# Antibody Fv substitutions against a Corynebacterium oxidoreductase

The target is an oxidoreductase from Corynebacterium, possibly a single domain of it: MREADLRYLQEWVSTHAVVEAFVEPETIVNEMSVVLVDITGEFTRRRIGGPKGIDVISSTLGVPVYDVEETGYPQRMREKIERDRILRKREEQRERREKLQRERGESQ

The starting Fv, numbered sequentially along each chain: VH: EVQLQQSGAELVRPGASVKLSCTASGFTITDYYMHWVKQRPEQGLEWIGRIRPGDGDIRYAPKFQDKATITADTSSNTAYLQLSSLTSEDTAVYYCTRLDLDDSDAAAYWGQGTTLTVSS VL: DIQMTQTTSSLSASLGDRVTISCRASQDILIYLNWYQQKPDGTVKLLIYYASNLQSGVPSRFSGSGSGTDYSLTISNLEQEDIATYFCQQIKSNTLTFGGGTKVEIK

This is the structural model for those sequences.
Amino acid sequence: MREADLRYLQEWVSTHAVVEAFVEPETIVNEMSVVLVDITGEFTRRRIGGPKGIDVISSTLGVPVYDVEETGYPQRMREKIERDRILRKREEQRERREKLQRERGESQ
Amino acid sequence: EVQLQQSGAELVRPGASVKLSCTASGFTITDYYMHWVKQRPEQGLEWIGRIRPGDGDIRYAPKFQDKATITADTSSNTAYLQLSSLTSEDTAVYYCTRLDLDDSDAAAYWGQGTTLTVSS
Amino acid sequence: DIQMTQTTSSLSASLGDRVTISCRASQDILIYLNWYQQKPDGTVKLLIYYASNLQSGVPSRFSGSGSGTDYSLTISNLEQEDIATYFCQQIKSNTLTFGGGTKVEIK
Repeated sequence: MREADLRYLQEWVSTHAVVEAFVEPETIVNEMSVVLVDITGEFTRRRIGGPKGIDVISSTLGVPVYDVEETGYPQRMREKIERDRILRKREEQRERREKLQRERGESQ
Repeated sequence: EVQLQQSGAELVRPGASVKLSCTASGFTITDYYMHWVKQRPEQGLEWIGRIRPGDGDIRYAPKFQDKATITADTSSNTAYLQLSSLTSEDTAVYYCTRLDLDDSDAAAYWGQGTTLTVSS
Repeated sequence: DIQMTQTTSSLSASLGDRVTISCRASQDILIYLNWYQQKPDGTVKLLIYYASNLQSGVPSRFSGSGSGTDYSLTISNLEQEDIATYFCQQIKSNTLTFGGGTKVEIK
């Protein structure tokens, strides 16, 4: 496990509320990784190298650690993803309107 | 800024070999899985294999085990795909890609593709 | 190997339409599915990773959904620049496999 990734995860835990960790298996494209999810469903992901990285995460972060293949991801994570998509859509519509107003020479 | 720059188009005869290259900038390939993907119009996208240059972890799709050789040169930050005993079935566009999806480098990067034509 | 099936190889739609592209896996892939866009000039771009996560810089009119074996990509308001072929890709197994692609054209 890379030292910079561990430092990042420790910092993330210290700045977010009610963090849980979800270990993802190695895939053909990624090393084994962990997803941290806070109370709001905000999340972050870092690679942990392999099974030894699970031991480091478990002993270092002080948060509950789950296997994503057993538990799945928490529902609050899915809800956060959907909420962010909706807000992003509203922002894109606002930007389009503002672009049209500038093209017509109107000041705001 | 991450870029994968692939070598130019190749026109070769059946039975020959060819070596395609993919040079990375904006990151060091040593720490990443570098993949090769084949595309033919009728066959879609096919994964050939991957290499992690730092420890030489190489994996091939079974279909390409006897066709492809993937190598890398960390000093030039370049991955290579060698194709042997070329036939018309090898006529395709070949992509190199980095398919690492973590937050620290949260994008999949694709080279521009190299067109290989095997003509009898 | 896990086979990925996109039963619709080509579709035509009007600008502004809602377009849904389906992808089915031969076995459970636990959301380990990505969506790619390939433009007519050959350039390939990641749109959606892990079934539903929108890649940075991708317009919000794109969304992904699904779990288990059934997945979909939706374009909520089709634009001219969305003319492309869309591929699903599974990353669960020890080999990568792609769907056959769905080409989107404007009527």

All structures and effects here come from computational prediction, and none has been confirmed by experiment.

## Heavy Asp31Glu and light Tyr32Asn

This candidate is predicted to bind more weakly than the starting design. In CDR-H1, heavy Asp31 forms a salt bridge with target Arg2 and a backbone hydrogen bond to Arg47, while light Tyr32 in CDR-L1 rests on target Pro25. The candidate has no reliable placement, so neither the longer acid nor the missing ring can be singled out.

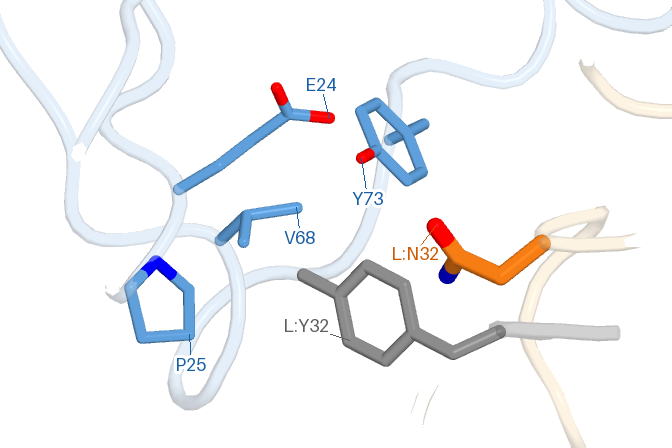
Light Tyr32Asn near target Glu24, Pro25, Val68 and Tyr73, with the old side chain gray, the new one orange and the target's residues blue. Throughout, dashed lines are the polar contacts of just the one model drawn; only those that persist from model to model count as bonds in the text.

## Heavy Ser104Ala and light Tyr32Phe

Predicted affinity increases greatly, and this candidate becomes the running best. Light Phe32 keeps the contact with target Pro25 and adds Thr27 and Tyr73, suggesting that a ring without a hydroxyl settles better into this patch. In CDR-H3, heavy Ala104 only grazes target Arg45 and Arg46, where serine leaned on Arg46. Heavy Tyr33 also reaches target Val29, and heavy Asp102 meets Arg47. The gain belongs to the pair.

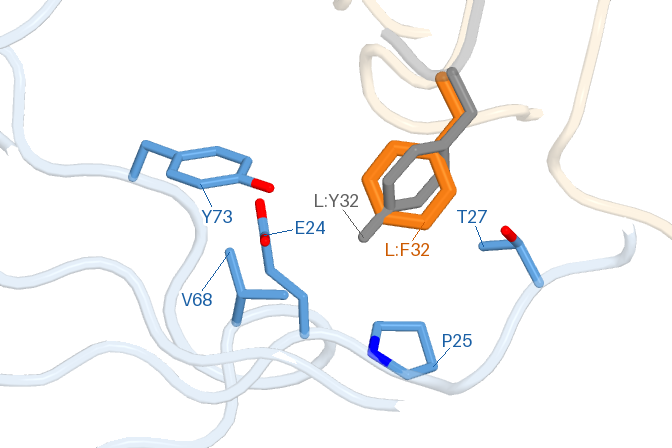
Light Tyr32Phe beside target Glu24, Pro25, Thr27, Val68 and Tyr73.

## Heavy Asp103Pro with light Ser52Thr, Lys92Tyr and Ser93Gly

The candidate is expected to be a stronger binder, and all four substitutions carry forward. Heavy Pro103 lies against target Arg45 and Arg46, which aspartate was only skimming, and may stiffen CDR-H3. In CDR-L2, light Thr52 adds a methyl group and firmer contact with target Ile81. In CDR-L3, light Tyr92 replaces lysine's salt bridge to target Glu69 with a hydrogen bond, and light Gly93 stays as marginal to Ile28 as serine was. Heavy Leu101 trades its backbone bond to target Asn30 for one to the Val29 backbone. Individual contributions remain unresolved.

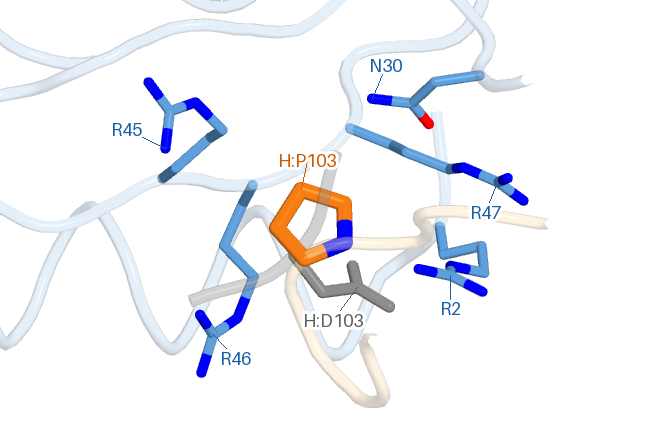
Heavy Asp103Pro with target Arg2, Asn30, Arg45, Arg46 and Arg47.

## Heavy Leu99Gln and light Tyr50Glu

Predicted affinity falls far below that of the running best. Light Tyr50 in CDR-L2 hydrogen-bonds to target Asn30 and lies against Arg45. Glutamate makes a salt bridge with Arg45, but gives up the Asn30 bond and brings negative charge close to target Glu24. Heavy Gln99 in CDR-H3 still touches target Val29, though its amide is probably a poorer partner than leucine, and heavy Leu101 loses its hold on that valine.

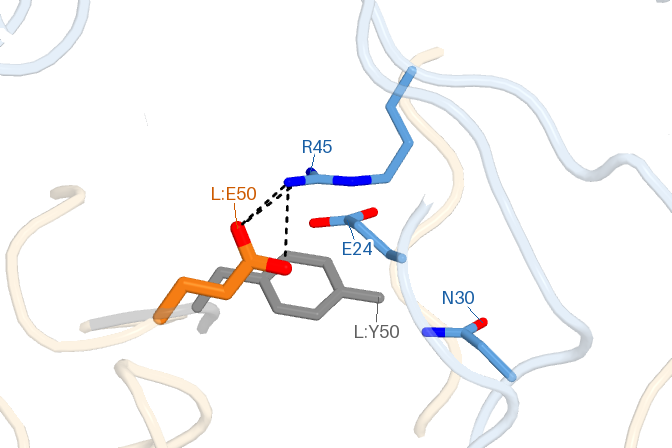
Light Tyr50Glu among target Glu24, Asn30 and Arg45.

## Heavy Tyr33Trp, Asp100Tyr and Leu101Val with light Asn94Arg

This combination is computed to be unfavorable. Heavy Trp33 in CDR-H1 extends tyrosine's contact with target Val29 and Asn30 to Glu31. Heavy Tyr100 touches target Asn30 and Arg47 but cannot keep aspartate's salt bridge to the latter, and heavy Val101 bonds through its backbone to Asn30 instead of holding Val29. Light Arg94, like asparagine, only brushes target Ile28. The heavy Asp102 bridge to target Arg2 also goes, so lost charge pairing may outweigh the added aromatic surface.

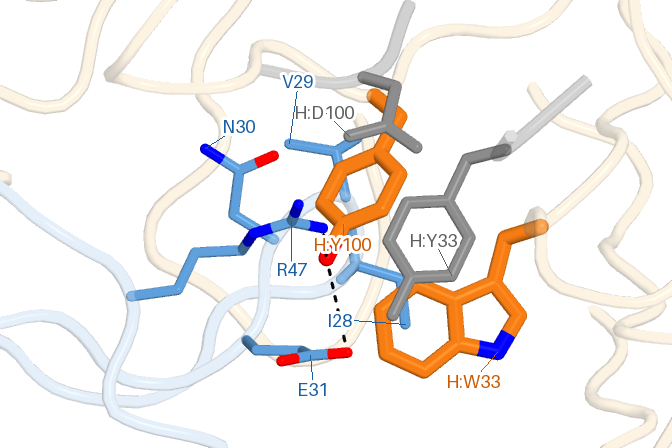
Heavy Tyr33Trp and Asp100Tyr near target Ile28, Val29, Asn30, Glu31 and Arg47.

## Heavy Tyr33Pro and light Asn53Ser

Predicted affinity is essentially unchanged, and the running best stands. Heavy Pro33 gives up tyrosine's contacts with target Val29 and Asn30, and light Ser53 loses asparagine's faint ones with Phe43 and Arg45. Salt bridges from heavy Arg52 to target Glu31 and heavy Arg59 to Glu26 disappear too. These contacts seem dispensable, unless changes such as the regained heavy Leu101 bond to target Asn30 compensate.

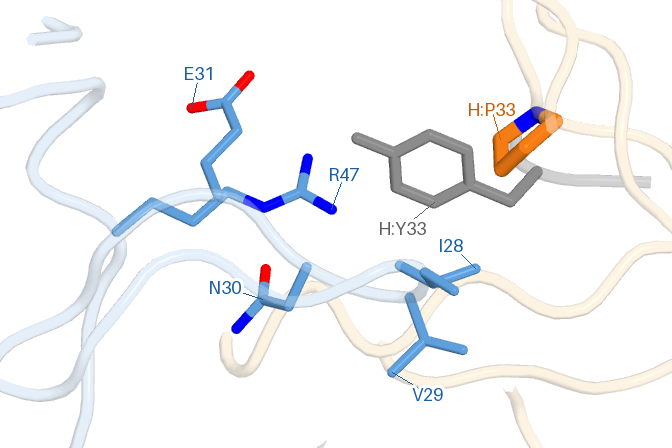
Heavy Tyr33Pro near target Ile28, Val29, Asn30, Glu31 and Arg47.

## Heavy Pro103Trp and light Tyr50Trp

The candidate is predicted to bind much more weakly. Both tryptophans touch target Arg45, but heavy Trp103 loses proline's contact with Arg46 and light Trp50 loses tyrosine's hydrogen bond to Asn30. Heavy Asp102 also parts from target Arg2. Two bulky rings around one arginine may be more than this site accommodates.

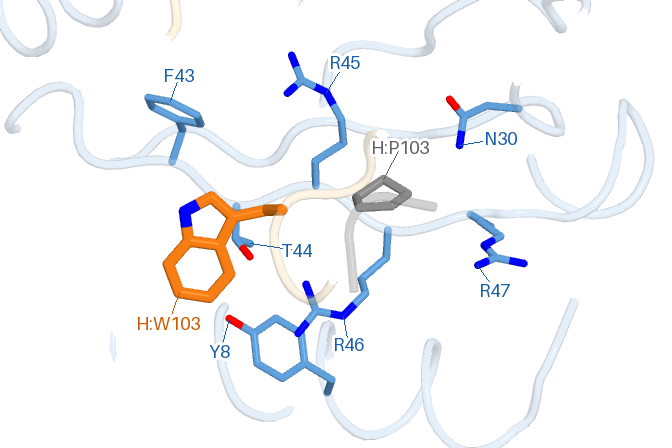
Heavy Pro103Trp with target Asn30 and the stretch from Phe43 to Arg47.

## Heavy His35Ala with light Tyr50Glu, Tyr92Phe and Gly93Leu

Predicted affinity decreases sharply. Heavy His35 and light Gly93 sit at the fringe of target Ile28, whereas light Tyr50 and Tyr92 hydrogen-bond to target Asn30 and Glu69. Removing both hydroxyls is a plausible cause, but the modelled complex is too uncertain to show new contacts.

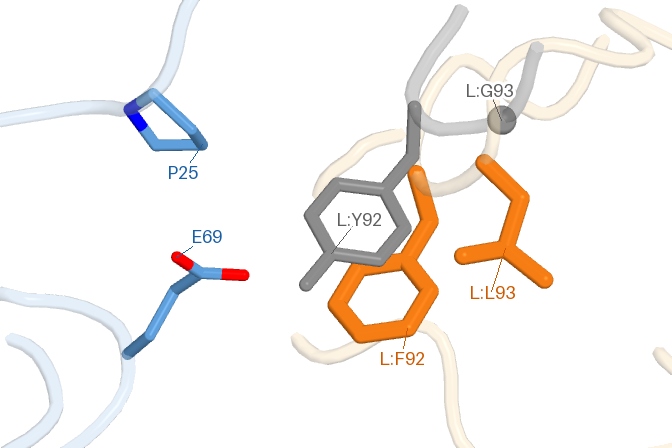
Light Tyr92Phe and Gly93Leu, overlaid on the earlier design's pose, near target Pro25 and Glu69.

## Heavy Pro103Gln and light Tyr50Gln

This candidate is expected to be a far weaker binder. Heavy Pro103 and light Tyr50 both present rings to target Arg45, and flexible glutamines may fail to reproduce that fit despite their capacity for hydrogen bonding. No dependable binding geometry emerges to test this explanation.

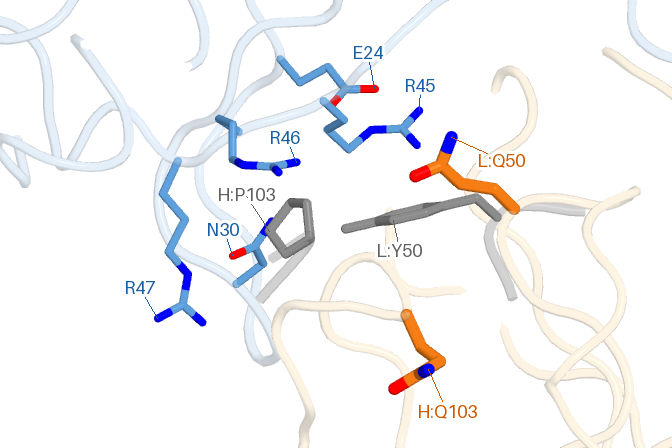
Heavy Pro103Gln and light Tyr50Gln, overlaid on the earlier design's pose, near target Glu24, Asn30, Arg45, Arg46 and Arg47.

## Light Asn53Tyr and Tyr92Leu

The pair is computed to be strongly unfavorable. Light Tyr53 turns asparagine's glancing contacts into packing against target Phe43 and a hydrogen bond to Arg45. Light Leu92, however, loses the bond to target Glu69 and only grazes Pro25 and Thr27. That loss may dominate, although the larger residue at light 53 could itself disturb the fit.

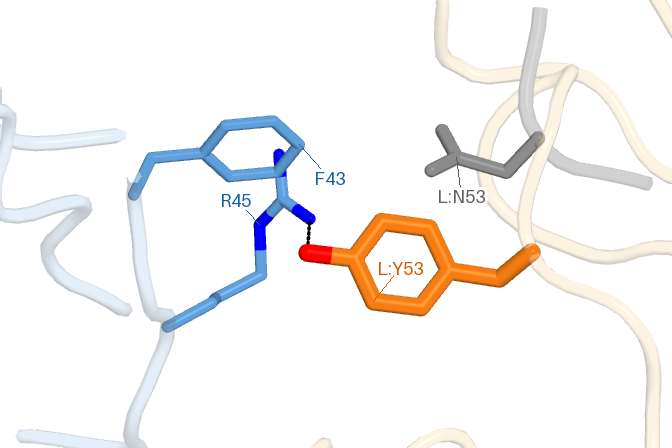
Light Asn53Tyr beside target Phe43 and Arg45.

## Light Leu30Ser and Thr52Ser

Predicted affinity is much lower. Light Leu30 in CDR-L1 skims target Val68 and Glu69, and light Thr52 rests on Ile81. Neither serine keeps a stable contact, and the Fv shifts on the target. These modest nonpolar contacts may help position the light chain against the target's helices.

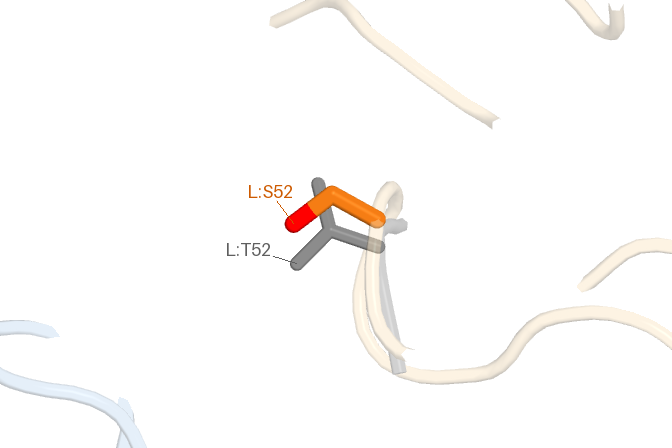
Light Thr52Ser, with the old binder overlaid on the new pose and no target residue near enough to draw.

## Heavy Leu101Tyr and light Phe32Leu

Together these substitutions are predicted to weaken binding greatly. Heavy Tyr101 turns to target Arg45, abandoning leucine's packing and backbone bond with Val29. Light Leu32 retains only a faint touch on target Thr27, where phenylalanine covers Glu24, Pro25 and Thr27. Both changes appear to loosen the grip on the same stretch of the target.

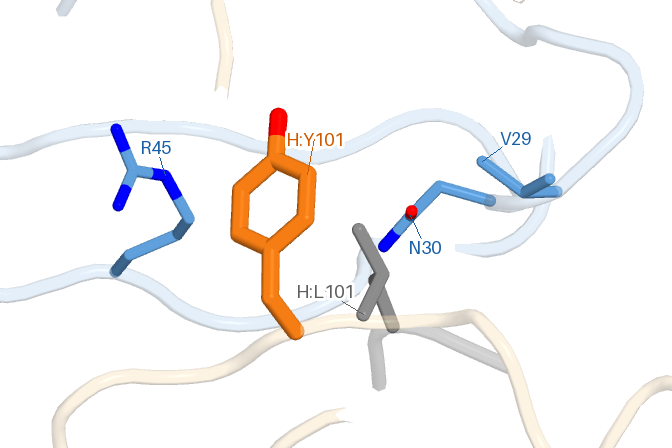
Heavy Leu101Tyr near target Val29, Asn30 and Arg45.

## Light Tyr50Ser and Ile91Leu

Predicted affinity drops steeply. Light Ser50 loses the bond to target Asn30 and scarcely reaches Arg45, while light Leu91 in CDR-L3 keeps isoleucine's contact with Val29. The salt bridge from heavy Asp100 to target Arg47 is also lost. The missing tyrosine is the likelier cause, though leucine's different branching may contribute.

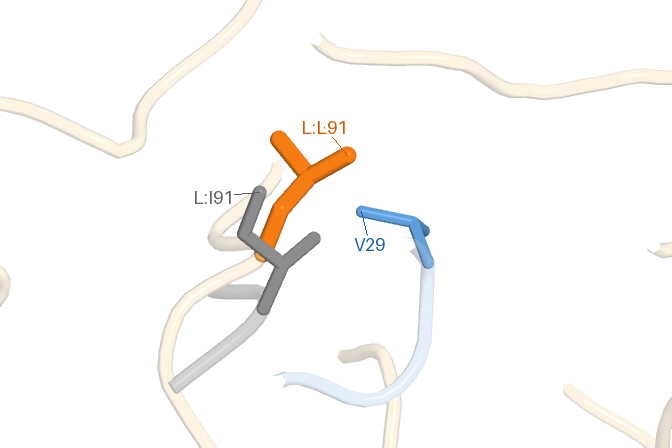
Light Ile91Leu beside target Val29.

## Light Tyr50Phe and Ile91Val

This candidate is predicted to bind more weakly than the running best. Light Phe50 preserves the packing against target Arg45 but has no hydroxyl for Asn30. Light Val91 still touches target Val29, while heavy Tyr33 loses Val29 and Asn30. The decrease is smaller than with the other replacements of light Tyr50, consistent with the ring supplying part of its value.

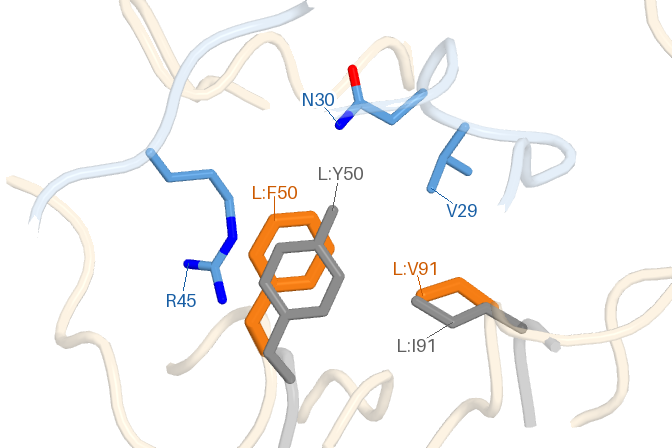
Light Ile91Val and Tyr50Phe with target Val29, Asn30 and Arg45.

## Light Ile31Leu and Ile91Val

Predicted affinity is higher, making this the new running best. Light Leu31 in CDR-L1 keeps isoleucine's contact with target Tyr73 and also reaches Ile81, plausibly because it branches farther from the backbone. Light Val91 stays on target Val29. In the framework, light Gly16 gains a backbone hydrogen bond to target Arg96 and light Arg18 a salt bridge with Glu92, while heavy Tyr33 and Arg52 lose contacts. Since the preceding candidate also has light Val91, the difference between them points to light Leu31, the retained Tyr50 hydroxyl, or both.

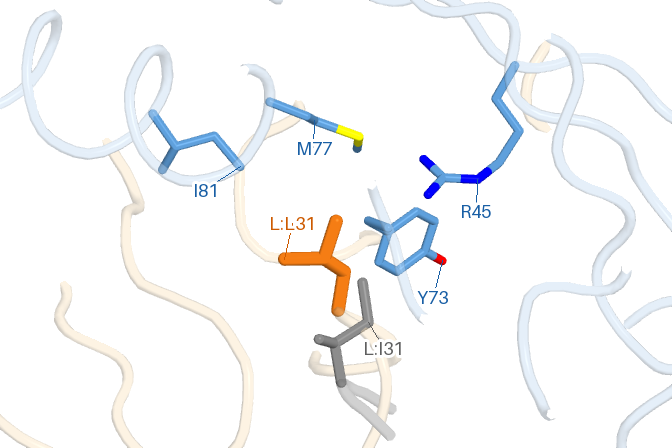
Light Ile31Leu with target Arg45, Tyr73, Met77 and Ile81.

## Heavy Leu99Ser and Asp102Glu with light Phe32Leu and Tyr92Thr

The candidate is expected to be a much weaker binder. It shrinks heavy Leu99 at target Val29, removes the light Phe32 ring from Pro25 and shortens the light Tyr92 link to Glu69. It also lengthens heavy Asp102, which bridges target Arg2 and Arg47. With no trustworthy structure for the complex, these effects cannot be separated.

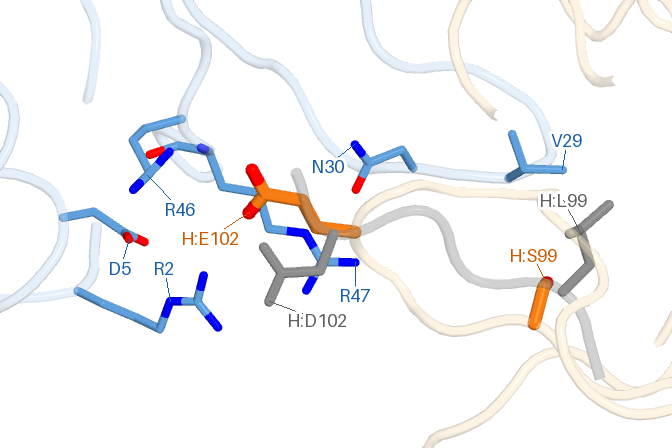
Heavy Asp102Glu and Leu99Ser, overlaid on the earlier design's pose, near target Arg2, Val29, Asn30, Arg46 and Arg47.

## Light Leu30Arg and Leu31Ile

Predicted affinity decreases by a wide margin. In the running best, light Leu30 sits against target Val68 and Tyr73, with a backbone bond to the latter. Arginine touches target Glu69 instead, and the restored light Ile31 holds neither Tyr73 nor Ile81. The Fv shifts, and heavy Asp102 loses its bridges to target Arg2 and Arg47. The paired leucines probably suit this largely nonpolar patch better.

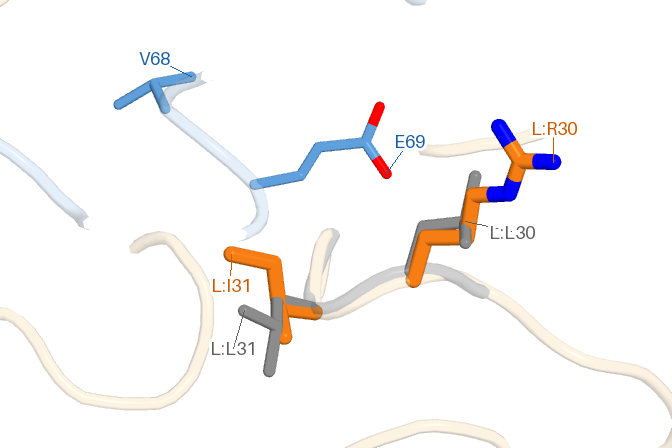
Light Leu30Arg and Leu31Ile near target Val68 and Glu69, with the old binder overlaid on the new pose.

## Heavy Leu99Ala and light Phe32Ala

These substitutions are computed to be highly unfavorable. Heavy Leu99 meets target Val29 and light Phe32 covers Glu24, Pro25 and Thr27, but neither alanine keeps a lasting contact. The Fv adopts a different pose, suggesting that one or both of the larger side chains anchor it.

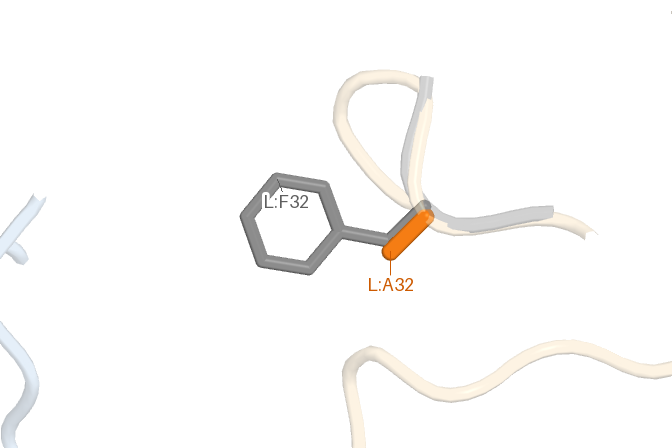
Light Phe32Ala, with the old binder overlaid on the new pose and no target residue within drawing range.

## The final design and what the predictions favor

The best design overall is the candidate that adds light Ile31Leu and Ile91Val. It also carries heavy Asp103Pro and Ser104Ala, and light Tyr32Phe, Ser52Thr, Lys92Tyr and Ser93Gly. Its interface is modelled with confidence, and its predicted affinity is far higher than that of the starting design.

Its sequence is: VH: EVQLQQSGAELVRPGASVKLSCTASGFTITDYYMHWVKQRPEQGLEWIGRIRPGDGDIRYAPKFQDKATITADTSSNTAYLQLSSLTSEDTAVYYCTRLDLDPADAAAYWGQGTTLTVSS VL: DIQMTQTTSSLSASLGDRVTISCRASQDILLFLNWYQQKPDGTVKLLIYYATNLQSGVPSRFSGSGSGTDYSLTISNLEQEDIATYFCQQVYGNTLTFGGGTKVEIK

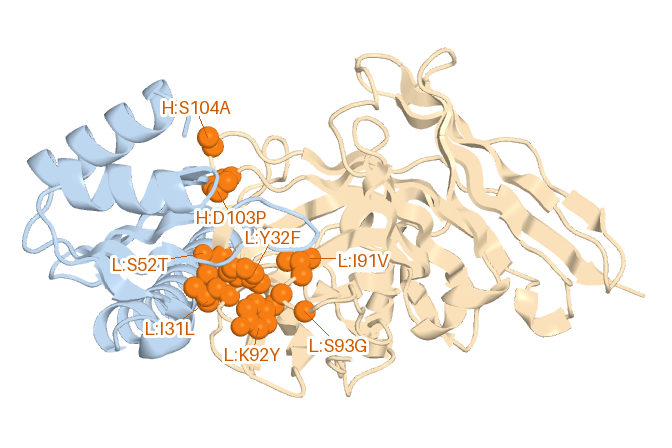
The whole final complex, with the target pale blue, the binder pale orange and the side chains that differ from the start as orange spheres.

The predictions favor nonpolar cover for the target loop from Pro25 to Val29. Light Phe32 lies over Pro25 and Thr27, heavy Trp47 and Arg50 with light Leu96 meet Ile28, and heavy Leu99 and Leu101 with light Val91 surround Val29. On the target's Val68, Tyr73 and Ile81, they favor leucines at light 30 and 31 and threonine at light 52.

For the basic patch, they favor aspartates at heavy 100 and 102 facing target Arg47, with the latter also reaching Arg2, and compact heavy Pro103 and Ala104 against Arg45 and Arg46. Tyrosine is preferred at light 50, offering a ring to target Arg45 and a hydroxyl to Asn30, and at light 92, where it reaches Glu69. Heavy 33 and light 53 appear more tolerant.

Because every candidate combines substitutions, these preferences are inferences. The predictions argue against replacing either of those tyrosines, placing an acid near target Glu24, crowding Arg45 with tryptophans, or trading the nonpolar anchors for small or polar side chains, even where the change brings a new contact.